# Substitutions in a nanobody against an oomycete glutaredoxin domain-containing protein

The target is a glutaredoxin domain-containing protein from Oomycota.

Target sequence: MECVILISSTVSIAEQKHQIQQTLQILDGNRIMYRTVDCADEGNKDARDVYFERSGIRANYPQVFLVPGGDQYSAKYIGSFAEIQQLNEMSDVPKEILEANNIPTLESVFVGVPRKS

Starting nanobody, numbered sequentially along the chain: QVQLVETGGGLVQPGGSLRLSCTASGFTFSVKFMTWYRQAPGKQRELVAVIVLRTGIGNYTDSVRGRFTISRDNTKNMVYLQMNSLKPEDTAVYYCNVKKSDSWGQGTQVTVSS

This is the structural model for those sequences.
Amino acid sequence: MECVILISSTVSIAEQKHQIQQTLQILDGNRIMYRTVDCADEGNKDARDVYFERSGIRANYPQVFLVPGGDQYSAKYIGSFAEIQQLNEMSDVPKEILEANNIPTLESVFVGVPRKS
Amino acid sequence: QVQLVETGGGLVQPGGSLRLSCTASGFTFSVKFMTWYRQAPGKQRELVAVIVLRTGIGNYTDSVRGRFTISRDNTKNMVYLQMNSLKPEDTAVYYCNVKKSDSWGQGTQVTVSS
Repeated sequence: MECVILISSTVSIAEQKHQIQQTLQILDGNRIMYRTVDCADEGNKDARDVYFERSGIRANYPQVFLVPGGDQYSAKYIGSFAEIQQLNEMSDVPKEILEANNIPTLESVFVGVPRKS
Repeated sequence: QVQLVETGGGLVQPGGSLRLSCTASGFTFSVKFMTWYRQAPGKQRELVAVIVLRTGIGNYTDSVRGRFTISRDNTKNMVYLQMNSLKPEDTAVYYCNVKKSDSWGQGTQVTVSS
């Protein structure tokens, strides 16, 4: 399971720029291994278009995906900054409450994703 | 100790809306999150929603996701549950709570019936 994040190095909207940075900071802080796809890079056009179809969202960043076995056509869209923030914030809730009630967390959603050492 | 008082329940038709309030008092300085639970007659008490008080970020069980919204006002020590698109299965006594308290308040009755 690989985590892939669509970003843009040329995004002009300050809110999206900050949300990209904050999303990467959350994942880094949780030691989640991920790969970025810079959608402003012409070499990424074909990959970008597949991910846009998987999420149903065009040119709005960040977009976070889980990709099984390197198959981008099977990518599952997890969310943008708001969804990653929500998953991260659940760590302040006791684990027994979250598990007993199937409330998703970064740990549970990214369980199959390698961690940085 | 933290004391919690629930208000805002009532009788509403299916598809209607209600807003519940939970007022916290006492030693609230260490409370990090608050929960809404509900209990229908003859059933176990079940979680509805949770909120992290520092950020106002909440989450929900699947049965209410998309219909209910949990929120807070730290200046008033209040947490709210906005309930939209209510169904008869939402009929229950609703309680707010914090994990470190074993006591439950009276709750507030929500009845969804034609």

Every structure described here, like every gain, loss or lack of change in binding, is a computational estimate rather than a measurement.

1. The binder's F33, in CDR1, rests against the target's V93, P94 and I97. Is F33H expected to enhance or reduce affinity? It is expected to reduce it, so the starting design remains the baseline. Histidine keeps only the contact with P94, probably because its smaller, more polar ring covers this nonpolar patch less well.

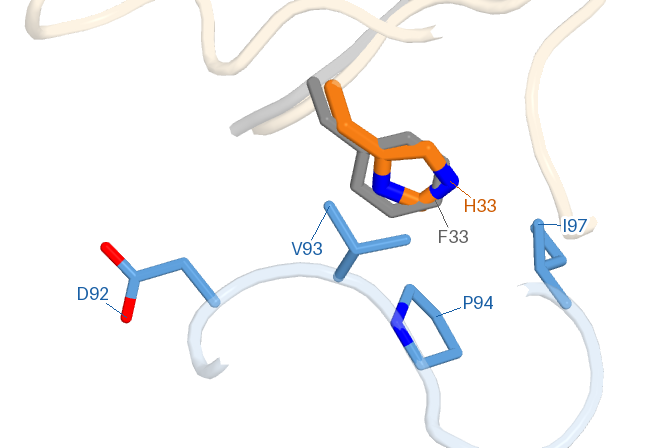
F33H beside target residues V93, P94 and I97, with the old side chain gray, the new one orange and the target's residues blue. These views use one predicted model apiece and draw its polar contacts as dashes; only those that persist from model to model count as bonds in the text.

2. In CDR2, the binder's T55 touches and hydrogen-bonds to E89, on a target helix. Relative to the baseline, would T55K be expected to raise or lower binding? Raise it, most likely, and this mutant becomes the baseline. Lysine still lies against E89 and now forms a salt bridge with it, while the binder's L47 loses contact with target I103. A positive charge seems to suit this acidic spot.

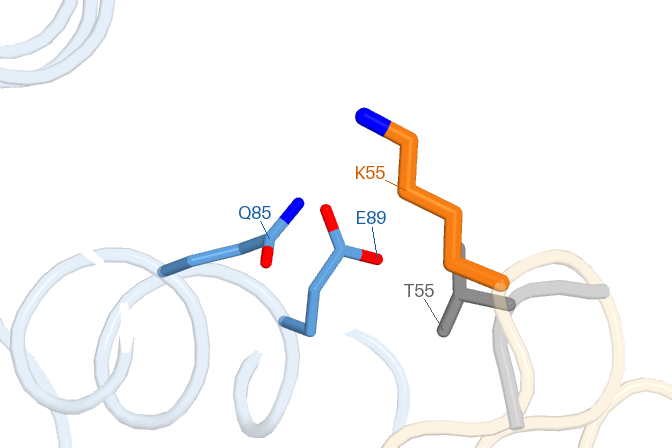
T55K with target residues Q85 and E89.

3. The binder's N59, also in CDR2, meets target Q86, M90 and I103. Does N59I push predicted affinity up or down? Down, by a lot, so N59 stays. Isoleucine keeps M90 and I103 but trades Q86 for I97 and N101, and the pose shifts, rearranging the contacts of binder residues F33, L47, V50 and V52. The small, polar asparagine may help keep the binder aligned with Q86.

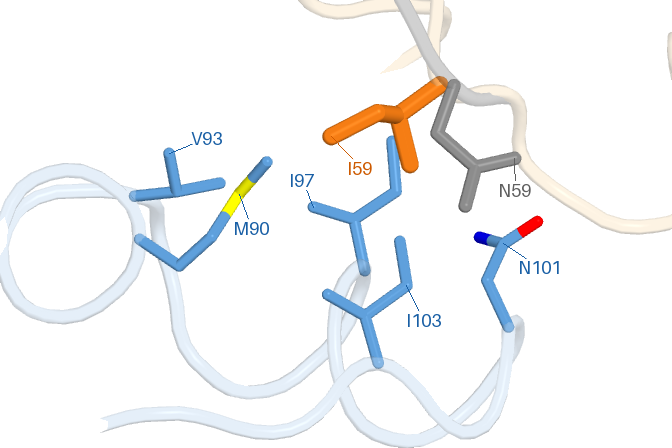
N59I near target M90, I97, N101 and I103, with the old binder laid onto the new pose.

4. The binder's I57, in CDR2, lies across Q85, Q86 and E89 of the target helix. Is I57P predicted to make a better or a worse binder? A much worse one, and it is dropped. No reliable bound arrangement emerges. Proline restricts the backbone and lacks isoleucine's branched shape, so it plausibly spoils the loop's fit against the helix.

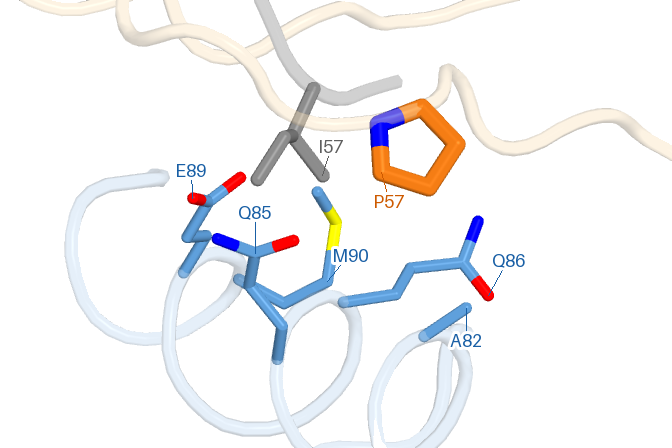
I57P with target residues Q85, Q86 and E89.

5. I57Y puts an aromatic ring in place of the same isoleucine, which touches target Q85, Q86 and E89. Should we expect it to enhance or reduce affinity? The prediction is a large reduction, and the baseline stands. Tyrosine keeps only Q86, and the binder's N59 loses Q86 and M90. New contacts from binder K32 to target D92 and binder V52 to target M90 apparently do not compensate. The ring may be the wrong shape for this space.

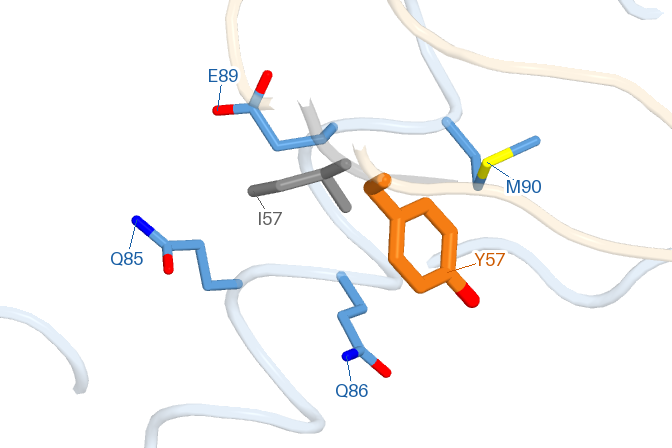
I57Y with target residues Q85, Q86, E89 and M90.

6. In the baseline, the binder's F33 touches target P94 and I97. Would F33Y be expected to raise or lower binding? Neither; it would likely leave binding about the same, and F33 is retained. Tyrosine covers V93 as well as P94 and I97. Elsewhere, binder T61 reaches target N101, and binder K55 loses its salt bridge. A six-membered aromatic ring seems to serve this patch with or without a hydroxyl.

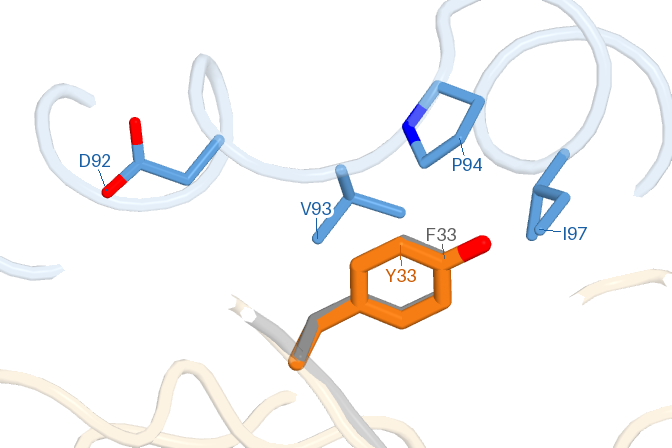
F33Y with target residues V93, P94 and I97.

7. I57L swaps the binder's isoleucine, resting on target Q85, Q86 and E89, for its isomer. Does computed affinity move up or down? Sharply down, so the baseline is unchanged. The mutant cannot be placed on the target with confidence. Leucine matches isoleucine in size and is similarly nonpolar, which suggests that branching next to the backbone, at the beta carbon, is what matters.

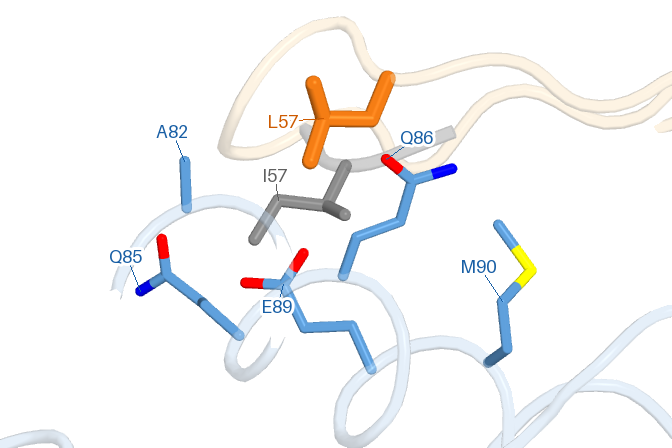
I57L with target residues Q85, Q86 and E89.

8. The binder's G58, in CDR2, hydrogen-bonds through its backbone to target Q86. Does G58R give a better or a worse binder in the prediction? A far worse one, and glycine stays. The way this mutant would sit on the target is uncertain. Glycine may allow a close approach or a backbone shape that arginine cannot.

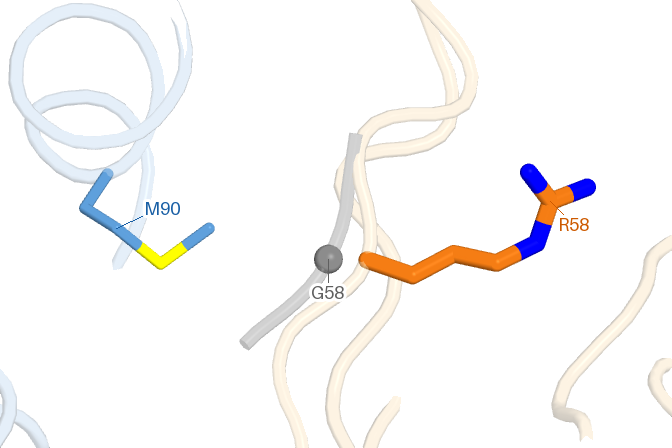
G58R with target residue M90.

9. The binder's V52, in CDR2, contacts target D92. Is V52Y expected to strengthen or weaken affinity? It is expected to weaken it greatly and is not carried forward. Tyrosine touches Q86, E89 and M90 and hydrogen-bonds to E89, but the binder sits in a different pose. The ring probably cannot fit the original arrangement, so these new contacts come at the expense of the overall fit.

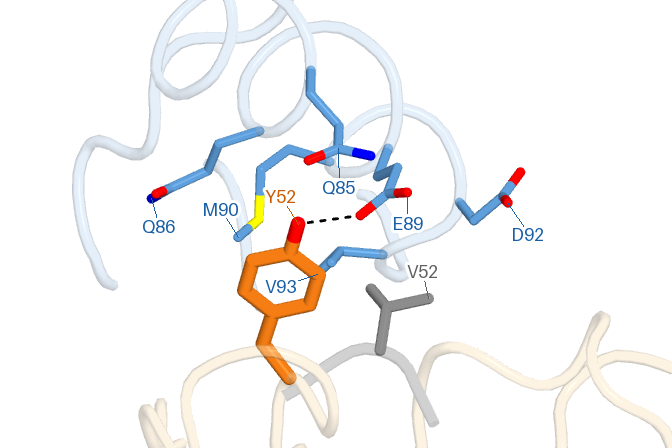
V52Y with target residues Q86, E89, M90 and D92.

10. F33R brings a charge to the binder position that touches target P94 and I97. Compared with the baseline, would binding be expected to rise or fall? Fall, most likely, and steeply, so F33 remains. No dependable pose is found. A flexible, charged side chain is presumably a poor replacement for a phenyl ring on a nonpolar surface.

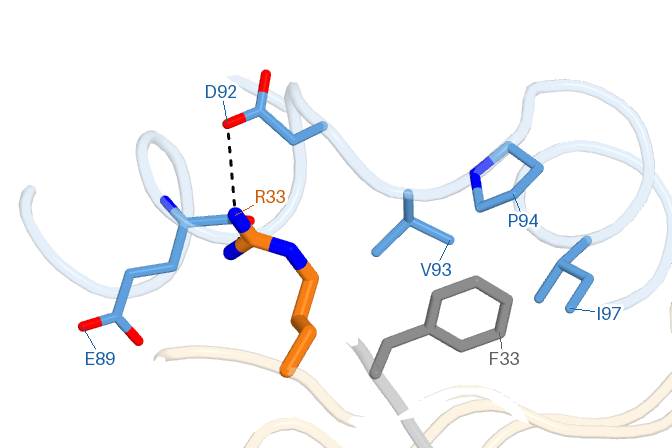
F33R with target residues D92, V93, P94 and I97.

11. The binder's R54, in CDR2, only grazes target E89 and D92 in the baseline. Does R54M send predicted affinity up or down? A long way down, and arginine is kept. Methionine makes no consistent contact with the target, although binder L47 regains target I103. The contacts alone do not explain so large a loss. Arginine may contribute through attraction to the two acidic residues, which does not require close packing.

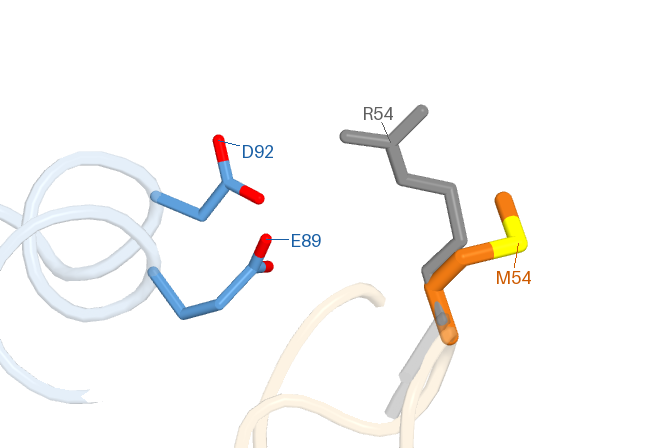
R54M with target residues E89 and D92.

12. N59R lengthens the binder side chain that meets target Q86, M90 and I103, and gives it a charge. Is the predicted result a better or a worse binder? A much worse binder, leaving the baseline as it is. Its position on the target is unresolved. Arginine may be too long for this site, and none of those three neighbors offers an opposite charge.

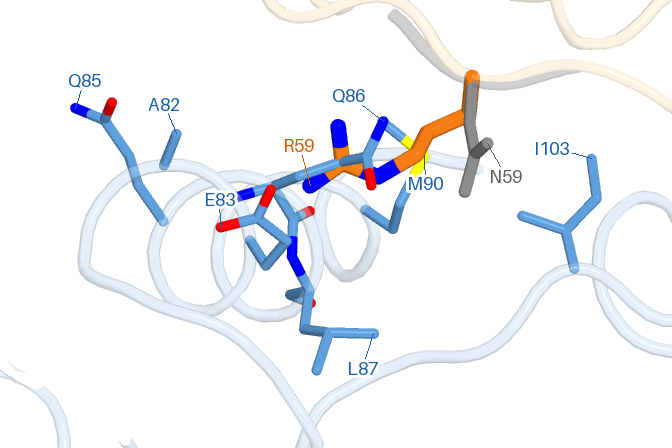
N59R laid onto the earlier design's pose, near target Q86, M90 and I103.

13. I57M places an unbranched, nonpolar chain where the binder touches target Q85, Q86 and E89. Is the expected effect on affinity an enhancement or a reduction? A large reduction is expected, so I57 stays. Methionine keeps Q85 and E89, but both it and the binder's N59 lose Q86. Nonpolar character alone again seems insufficient; the stiffer isoleucine may also position its neighbors in the loop.

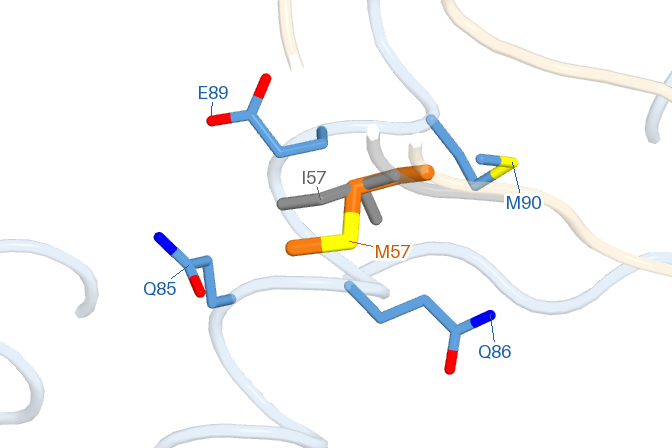
I57M with target residues Q85, Q86, E89 and M90.

14. The baseline's K55 lies against target E89 and forms a salt bridge with it. Would K55Q be expected to raise or lower binding? Lower it greatly, most likely, and lysine is retained. The modelled complex is too uncertain to read contacts from. Glutamine is fairly long and polar but neutral, which points to charge as lysine's useful feature.

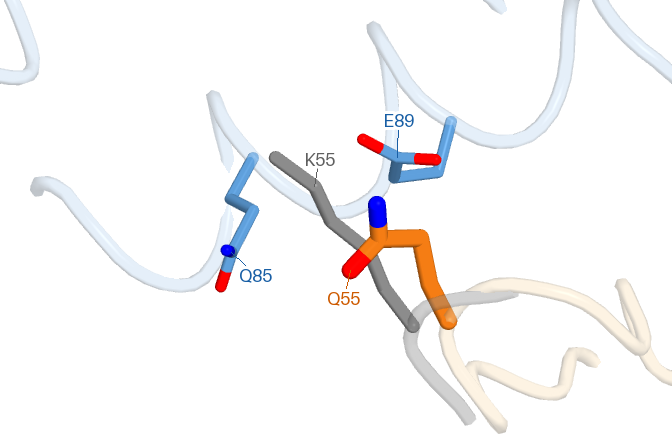
K55Q with target residues Q85 and E89.

15. I57K introduces a positive charge at the binder position spanning target Q85, Q86 and E89. Does it push modelled affinity up or down? Far down, and the substitution is set aside. No trustworthy pose results. Even with E89 nearby, charge apparently cannot make up for losing isoleucine's compact, branched shape.

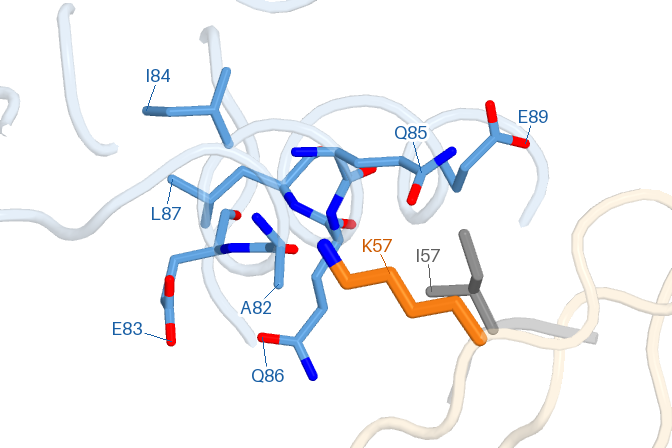
I57K laid onto the earlier design's pose, near target Q85, Q86 and E89.

16. N59F replaces the binder's asparagine, in contact with target Q86, M90 and I103, with an aromatic residue. Should we predict a better or a worse binder? The prediction is a far worse one, so N59 remains. The mutant has no well-defined placement. Although M90 and I103 are nonpolar, the results for isoleucine, arginine and phenylalanine together suggest that this site favors a small, neutral, polar residue.

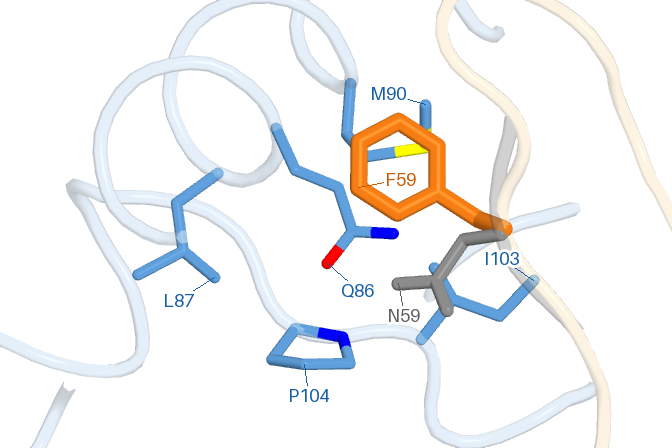
N59F laid onto the earlier design's pose, near target Q86, M90, I103 and P104.

17. V52A shortens the binder side chain that contacts target D92. Is it expected to enhance or reduce affinity? It is expected to enhance it, and V52A joins T55K in the baseline. Alanine touches E89 instead of D92, while binder K55 loses its salt bridge to E89. These contacts do not readily explain the gain. Given the result with tyrosine, a smaller residue may let CDR2 settle more comfortably against the helix.

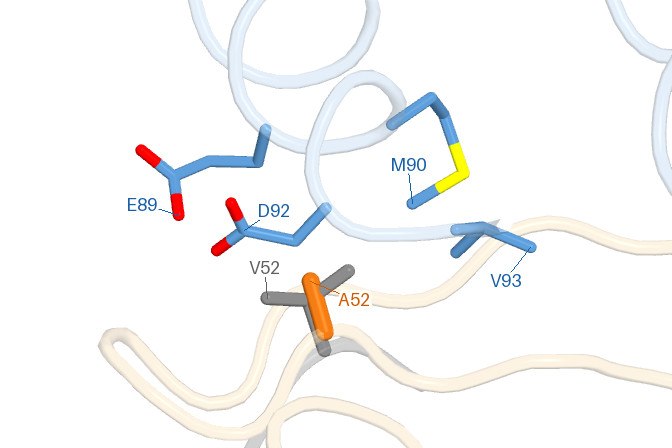
V52A with target residues E89, M90, D92 and V93.

18. G58W adds a large ring system where the binder's backbone hydrogen-bonds to target Q86. Relative to the new baseline, would it be expected to raise or lower binding? Lower it by a wide margin, most likely, so G58 is kept. No convincing bound arrangement appears. As with arginine, the side chain probably crowds the site or disturbs a backbone shape that glycine permits.

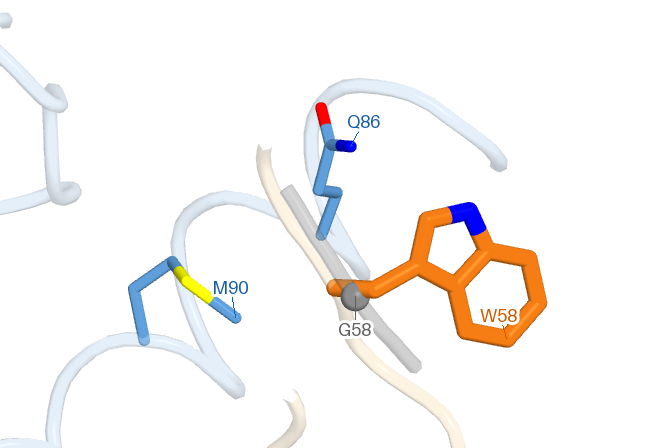
G58W laid onto the earlier design's pose, near target Q86 and M90.

The best design overall is V52A/T55K, which has a confidently modelled interface and is predicted to bind far better than the starting nanobody.

Final sequence: QVQLVETGGGLVQPGGSLRLSCTASGFTFSVKFMTWYRQAPGKQRELVAVIALRKGIGNYTDSVRGRFTISRDNTKNMVYLQMNSLKPEDTAVYYCNVKKSDSWGQGTQVTVSS

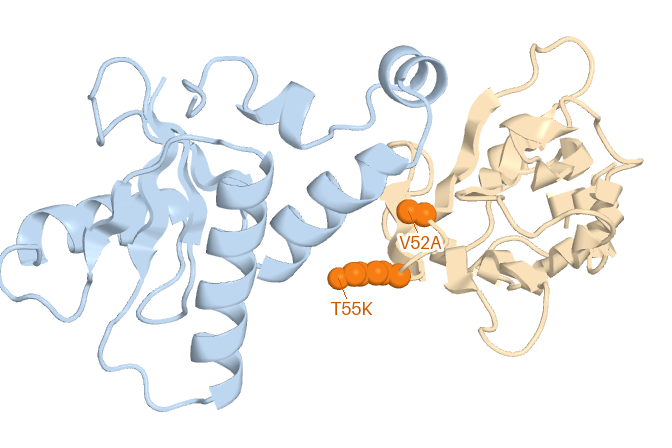
The whole final complex, with the target pale blue, the binder pale orange and the V52A/T55K side chains as orange spheres.

Against this target, the predictions favor a CDR2 closely fitted to the helical surface formed by Q85, Q86, E89 and M90. The binder's I57, G58 and N59 appear central: a beta-branched isoleucine across the helix, a glycine whose backbone bonds to Q86, and a small polar asparagine against Q86, M90 and I103. Every substitution tried at these three positions brings a large predicted loss, even isoleucine to leucine.

Near the target's acidic E89 and D92, the predictions favor a small side chain at binder position 52 and positive charges at 54 and 55. In the final model, R54 makes the salt bridge to E89 while A52 and K55 rest against that residue, so nearby positive charge may matter more than any one pairing.

The target's nonpolar V93, P94 and I97 patch is best served by phenylalanine or tyrosine at binder position 33. The binder's L47, V50 and K99 also touch this patch, but their preferences are untested. The predictions argue against bulk at 52, 58 or 59, any reshaping of I57, removing the charge at 54 or 55, and histidine or arginine at 33.